The binder covered a largely helical surface of an HTH luxR-type domain-containing protein from Ralstonia, where charged and polar side chains lay among leucines and a few aromatic rings. All structures and binding outcomes described here came from computation rather than measurement.

The target sequence was: MLAERSPLAQLQERLAPHESRVLHLLLTEAAEKQIAEQLGLAISTTHSYITNVYRKFGVRGRAGLMSLWLKEMQNR

The starting design, an antibody Fv, was: VH: QVQLQQSGAELVKPGASVKISCKASGYTFTNYDMNWVKQRPGKGLEWIGQITPLTGVTNYNGKFKGKATLTADKSSSTAYMQFSSLTSEDSAVYFCARDIPLEPDEQQYWGQGTTLTVSS VL: DIQMTQTTSSLSASLGDRVSISCRASQDIGKFLNWYQQKPDGTVKLLIHYTNKLQSGVPSRFSGSGFGTDYSLTITNLEQEDIATYFCQQDKRYPMTFGAGTKLEIK

Numbering is sequential along each chain; binder residues are marked VH or VL, and unmarked residues belong to the target. Initially, Arg21 formed salt bridges with VH Asp99 and VL Asp91. CDR-H2 lay across Ala9, Gln12, Glu13 and Trp69, CDR-H3 reached from Arg21 to Gln38, and VL covered Ala16 to His18 and the region around Gly40.

Trial 1 combined VH T52I, D99N and P101A. VH Thr52 had hydrogen-bonded to Gln12, VH Asp99 had paired with Arg21, and VH Pro101 had only grazed Gln38. The set was expected to hurt binding severely, and the start remained the working design. No reliable complex emerged. Removing both a hydroxyl and a charge from polar contacts was a plausible cause, although the effects could not be separated.

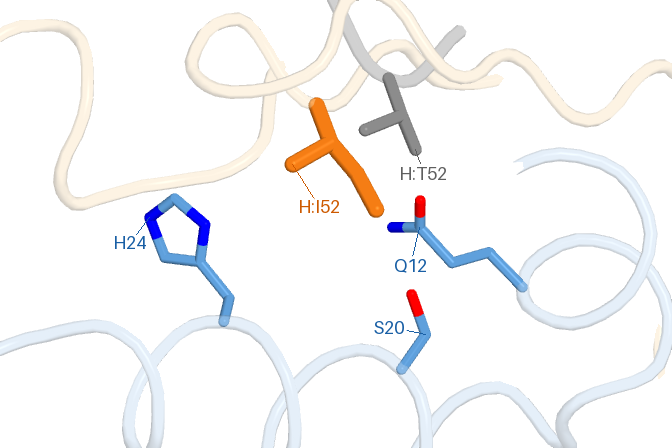
VH T52I is shown with the old side chain in gray, the new one in orange, and target Gln12, Ser20 and His24 in blue. Throughout, dashed lines are the polar contacts of just the one model drawn; the description keeps to bonds found in a majority of the models.

Trial 2 made VH P104L, replacing a CDR-H3 proline that rested against Gln38. This was expected to help and was carried forward. The leucine kept that contact and also reached Glu37, suggesting that a longer nonpolar side chain covered more of the aliphatic portions of these polar residues.

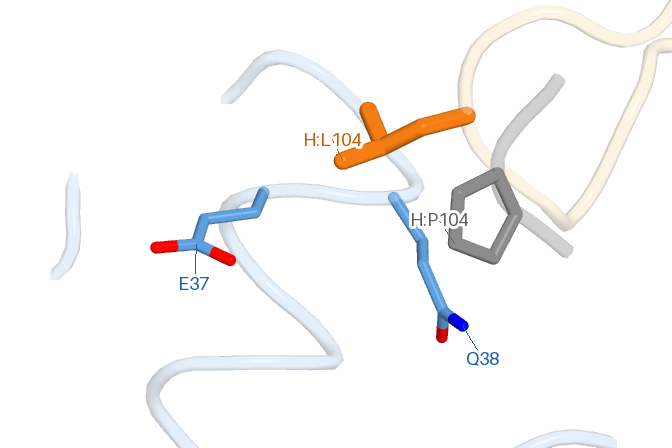
VH P104L is shown beside target Glu37 and Gln38.

Trial 3 paired VH V57T with VH L102Y. The valine had lain against Ala9, Gln12 and Glu13, and the leucine against Arg21 and Leu25. Expected to hurt greatly, the pair was discarded. The binder could not be placed with confidence, so no contacts were available to explain the loss.

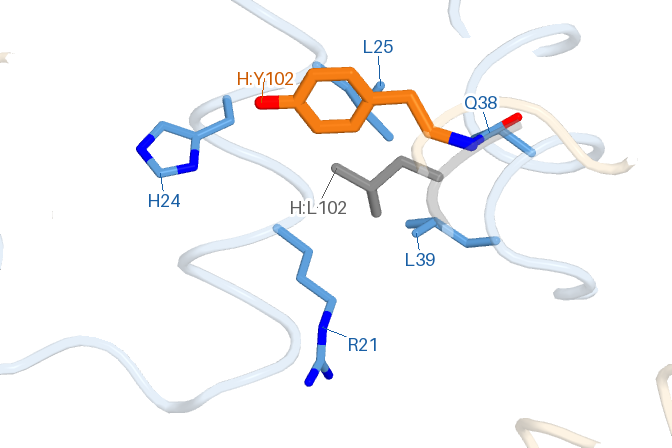
VH L102Y is shown with target Arg21, His24, Leu25, Gln38 and Leu39.

In trial 4, VH L102Y, again replacing the leucine on Arg21 and Leu25, accompanied VH N59H, where the asparagine had scarcely reached Glu13. Together they were expected to hurt and were not kept. The histidine packed against Glu13 and hydrogen-bonded to its backbone, while the tyrosine kept Arg21 but exchanged Leu25 for Gln38 and Leu39. VH Asn31 lost its backbone bond to His24 and VH Leu104 its packing on Gln38, perhaps because the larger ring shifted the loops.

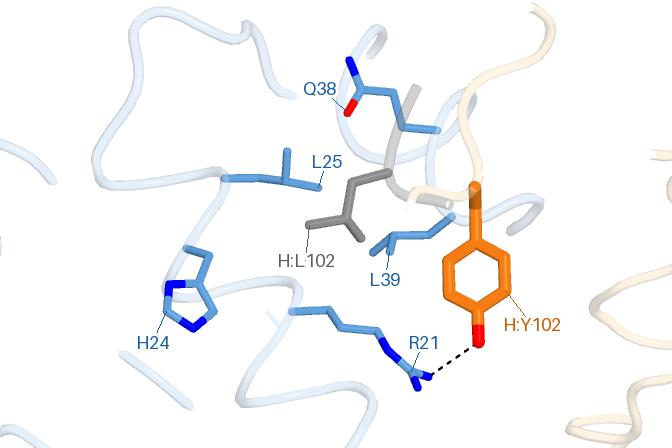
Target Arg21, His24, Leu25, Gln38 and Leu39 are drawn around VH L102Y.

Trial 5 introduced VH T52Y, VH L102G and VL I29V. In the working design, VH Thr52 only brushed Gln12, Ser20 and His24, VH Leu102 lay on Arg21 and Leu25, and VL Ile29 made no consistent contact. The combination was expected to hurt badly and was dropped. Although the tyrosine packed against His24, the glycine merely skimmed Gln38 and the valine remained unengaged. The VH Asn31 bond to His24 and VH Leu104 packing on Glu37 also disappeared. Loss of the leucine's nonpolar surface probably contributed.

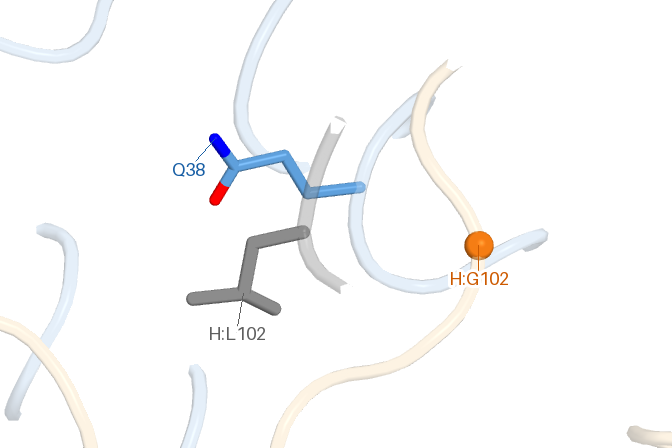
VH L102G is shown near target Gln38, with the old binder laid onto the new pose.

Trial 6 tested VH D99Y alone, at the aspartate salt-bridged to Arg21. This replacement was expected to hurt severely and was rejected. No dependable binding geometry was found, and a bulky neutral ring was presumably a poor substitute for a compact carboxylate beside the arginine.

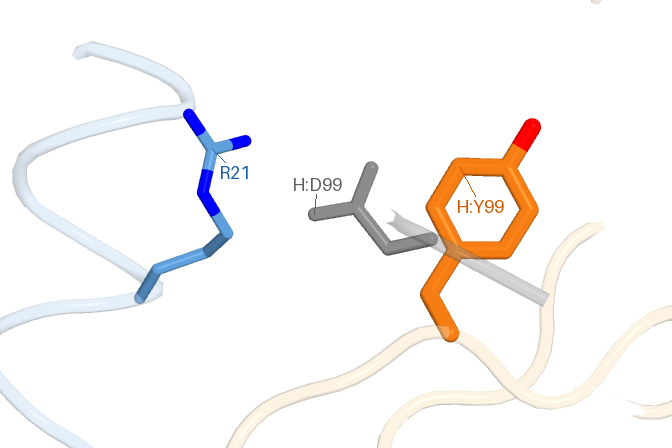
VH D99Y is shown with target Arg21.

Trial 7 brought together VH V57L, VH L102I and VL Y50K. The valine had covered Ala9, Gln12 and Glu13, the leucine Arg21 and Leu25, and the tyrosine Leu41. These replacements were expected to hurt greatly and were set aside. The modelled complex was too uncertain to interpret, although reshaping two packing residues or putting a charge beside Leu41 could each have been costly.

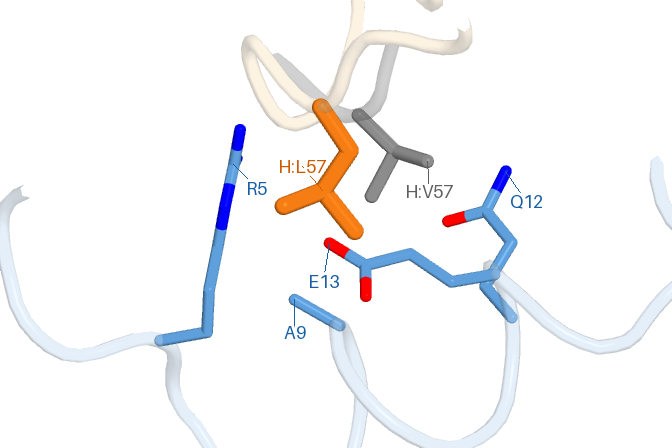
VH V57L is shown with target Arg5, Ala9, Gln12 and Glu13, with the variant laid onto the earlier design's pose.

Trial 8 isolated VH L102Y, at the leucine contacting Arg21 and Leu25. By itself it was expected to hurt severely, so leucine stayed. The variant had no credible placement, and the result suggested that tyrosine alone could have accounted for the loss in trial 3.

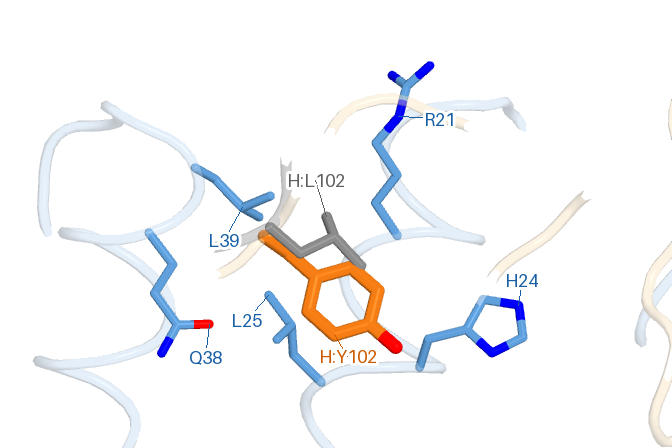
VH L102Y appears among target Arg21, His24, Leu25, Gln38 and Leu39.

Trial 9 made VH L102E, putting an acid where leucine had touched Arg21 and Leu25. The change was expected to hurt greatly and was abandoned. No trustworthy complex resulted. Despite the nearby positive charge, the site appeared to favor nonpolar packing over another carboxylate.

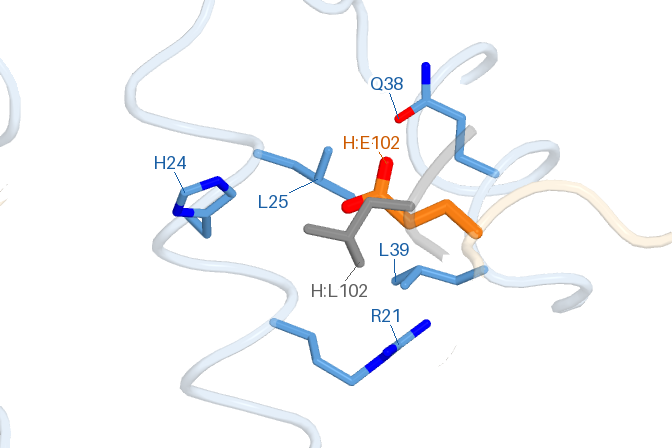
VH L102E is shown with target Arg21, His24, Leu25, Gln38 and Leu39.

Trial 10 combined VH V57T and N59H in CDR-H2, where the valine packed against Ala9, Gln12 and Glu13 and the asparagine grazed Glu13. The pair was expected to help and joined the working design. The threonine hydrogen-bonded to Gln12 and the Ala9 backbone while still packing against Gln12 and Glu13, and the histidine lay against Glu13 and bonded to its backbone. VH Thr52 gained packing on Gln12, and VH Thr55 on Ala9. Adding hydrogen bonds while preserving close packing probably suited this polar stretch of helix.

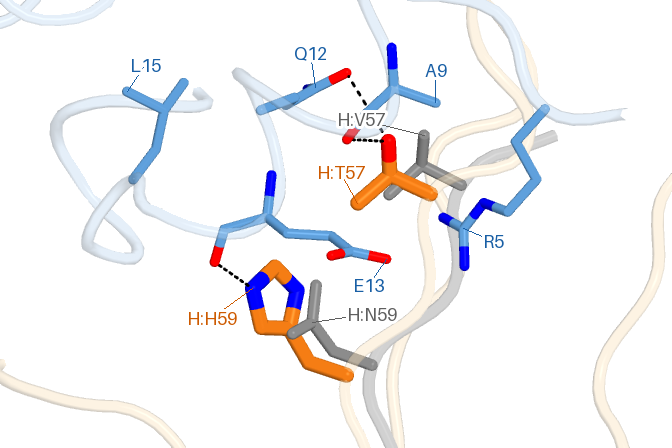
VH V57T and N59H are shown with target Arg5, Ala9, Gln12, Glu13 and Leu15.

Trial 11 made VH Y32N and VL K92R. The tyrosine had lightly touched His24, and the lysine Ala16, Pro17 and Tyr49. These changes were expected to hurt, and neither was retained. Both new residues remained marginal, with the arginine also brushing His18. VH Asp33 gained packing on His24 and VH Thr57 lost its bond to Ala9, but the contacts gave no clear explanation.

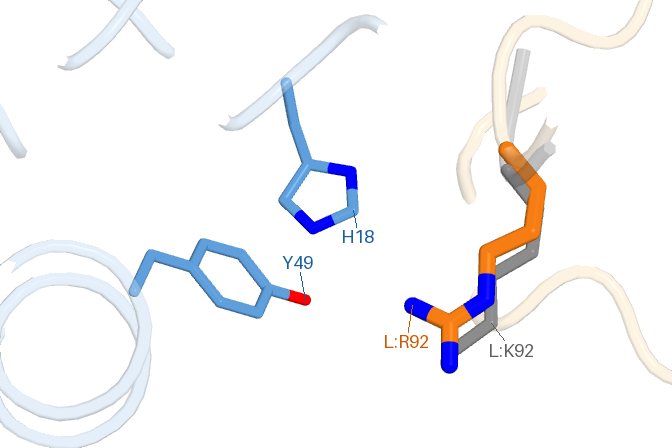
VL K92R is shown beside target His18 and Tyr49.

Trial 12 introduced VH N31S, T55N and E103K. VH Asn31 had bonded through its backbone to His24, VH Thr55 had packed against Ala9 and bonded to Gln12, and VH Glu103 had skimmed Gln38. Expected to help, all three were adopted together. VH Ser31 and VH Lys103 behaved like their predecessors, while VH Asn55 kept the Gln12 bond and packed against Trp69. VL Tyr94 replaced VH Asp33 as the hydrogen-bond partner of Ser20, and VH Asp33 gained packing on His24, although VH Thr52 lost packing on Gln12 and VH Thr57 its bond to Ala9. The tryptophan contact or the charge reversal may have contributed, but no replacement could be credited individually.

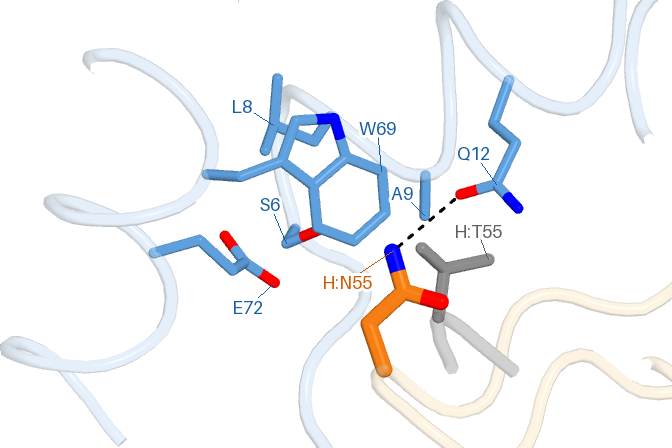
VH T55N is shown with target Ser6, Leu8, Ala9, Gln12, Trp69 and Glu72.

Trial 13 comprised VH T58S, VH L102Y and VL K31G. The threonine had grazed Glu13, the leucine now lay against Arg21, His24 and Leu25, and the lysine had no stable contact. The set was expected to hurt and was discarded. Each new residue reproduced its predecessor's contact pattern, but VL Phe32 lost its packing on Leu41, possibly an indirect cost of accommodating tyrosine.

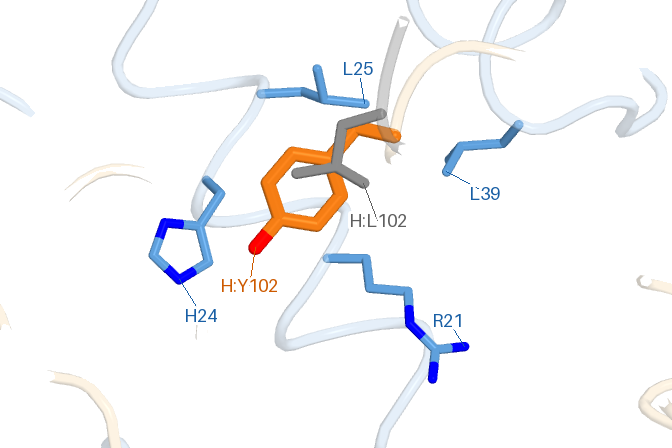
VH L102Y is shown with target Arg21, His24, Leu25 and Leu39.

Trial 14 combined VH Y32V, L102Q and K103F. The tyrosine and lysine had only brushed His24 and Gln38, respectively, while the leucine covered Arg21, His24 and Leu25. The working design was kept because these replacements were expected to hurt. The valine stayed marginal, and both new CDR-H3 residues bonded through their backbones to Gln38. The glutamine packed against Leu25 and Gln38 but left Arg21 and His24, and VL Phe32 lost Leu41. The added bonds apparently did not repay the lost packing.

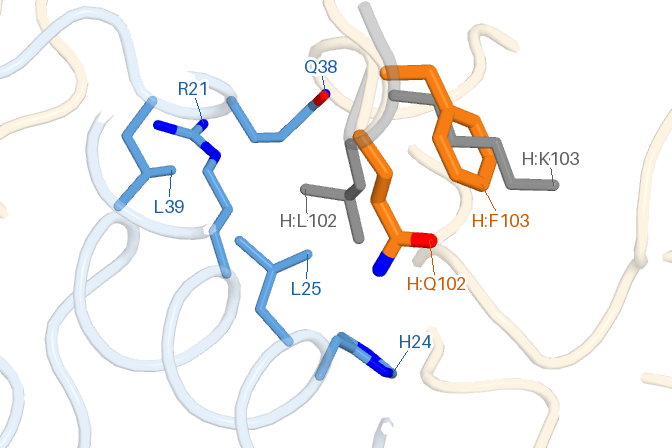
VH L102Q and K103F are shown with target Arg21, His24, Leu25, Gln38 and Leu39.

Trial 15 applied VH L102Y alone to the updated working design, whose leucine contacted Arg21, His24 and Leu25. It was expected to hurt and was not adopted. The tyrosine retained those partners, but contacts shifted elsewhere. VH Asn55 exchanged Trp69 packing for a backbone bond to Arg76, VH Lys103 settled against Gln38, VH Leu104 moved from Gln38 to Gly40, and VL Phe32 lost Leu41. The ring seemed to fit only by disturbing the surrounding interface.

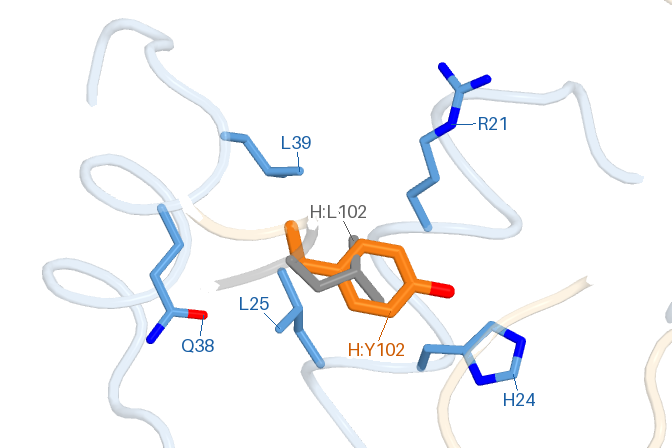
Target Arg21, His24, Leu25, Gln38 and Leu39 are shown around VH L102Y.

Trial 16 made VH H59N, restoring the original residue where histidine packed against Glu13 and bonded to its backbone. The reversion was expected to hurt, so histidine remained. The asparagine hardly reached Glu13, and VH Asn55 lost its Trp69 contact. This single replacement supported a contribution from the histidine itself, probably through its longer reach and flat ring.

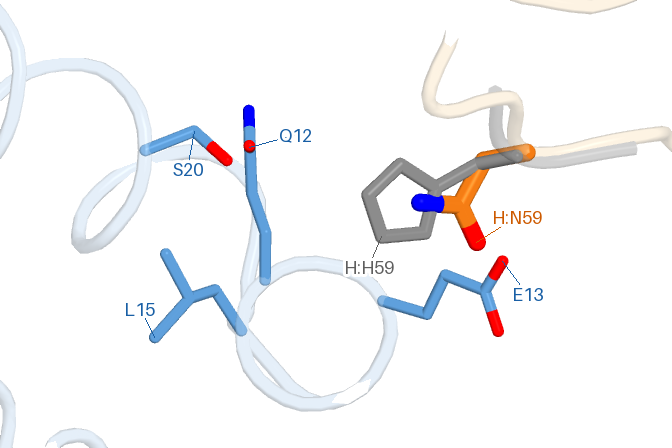
VH H59N is shown with target Gln12, Glu13, Leu15 and Ser20.

The best design overall came from trial 12 and carried VH N31S, T55N, V57T, N59H, E103K and P104L. Together these were expected to help greatly relative to the start, and the interface was predicted with confidence.

Its sequence was: VH: QVQLQQSGAELVKPGASVKISCKASGYTFTSYDMNWVKQRPGKGLEWIGQITPLNGTTHYNGKFKGKATLTADKSSSTAYMQFSSLTSEDSAVYFCARDIPLKLDEQQYWGQGTTLTVSS VL: DIQMTQTTSSLSASLGDRVSISCRASQDIGKFLNWYQQKPDGTVKLLIHYTNKLQSGVPSRFSGSGFGTDYSLTITNLEQEDIATYFCQQDKRYPMTFGAGTKLEIK

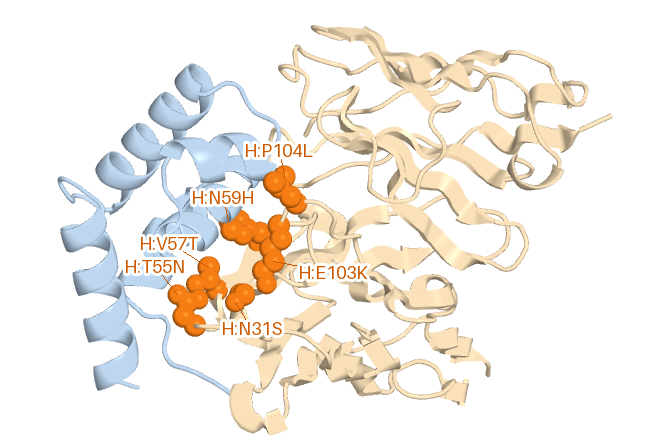
The whole final complex is shown with the target in pale blue, the binder in pale orange, and side chains that differ from the start as orange spheres.

The predictions favored a binder that surrounded Arg21 with carboxylates at VH 99 and VL 91 and aliphatic side chains at VH 100 and 102. Leucine was preferred at VH 102, against Arg21, His24 and Leu25, and over proline at VH 104, beside Gln38. Along Gln12 and Glu13, they favored side chains able both to pack and to hydrogen-bond: histidine at VH 59 and, on evidence from combined replacements only, asparagine at VH 55 and threonine at VH 57. Aromatic residues at VL 32, 50 and 94 completed the modelled interface, though none was tested alone. The predictions argued against giving up the charge at VH 99 or placing tyrosine or glutamate at VH 102, where glycine, glutamine and even isoleucine also appeared only in unfavorable combinations.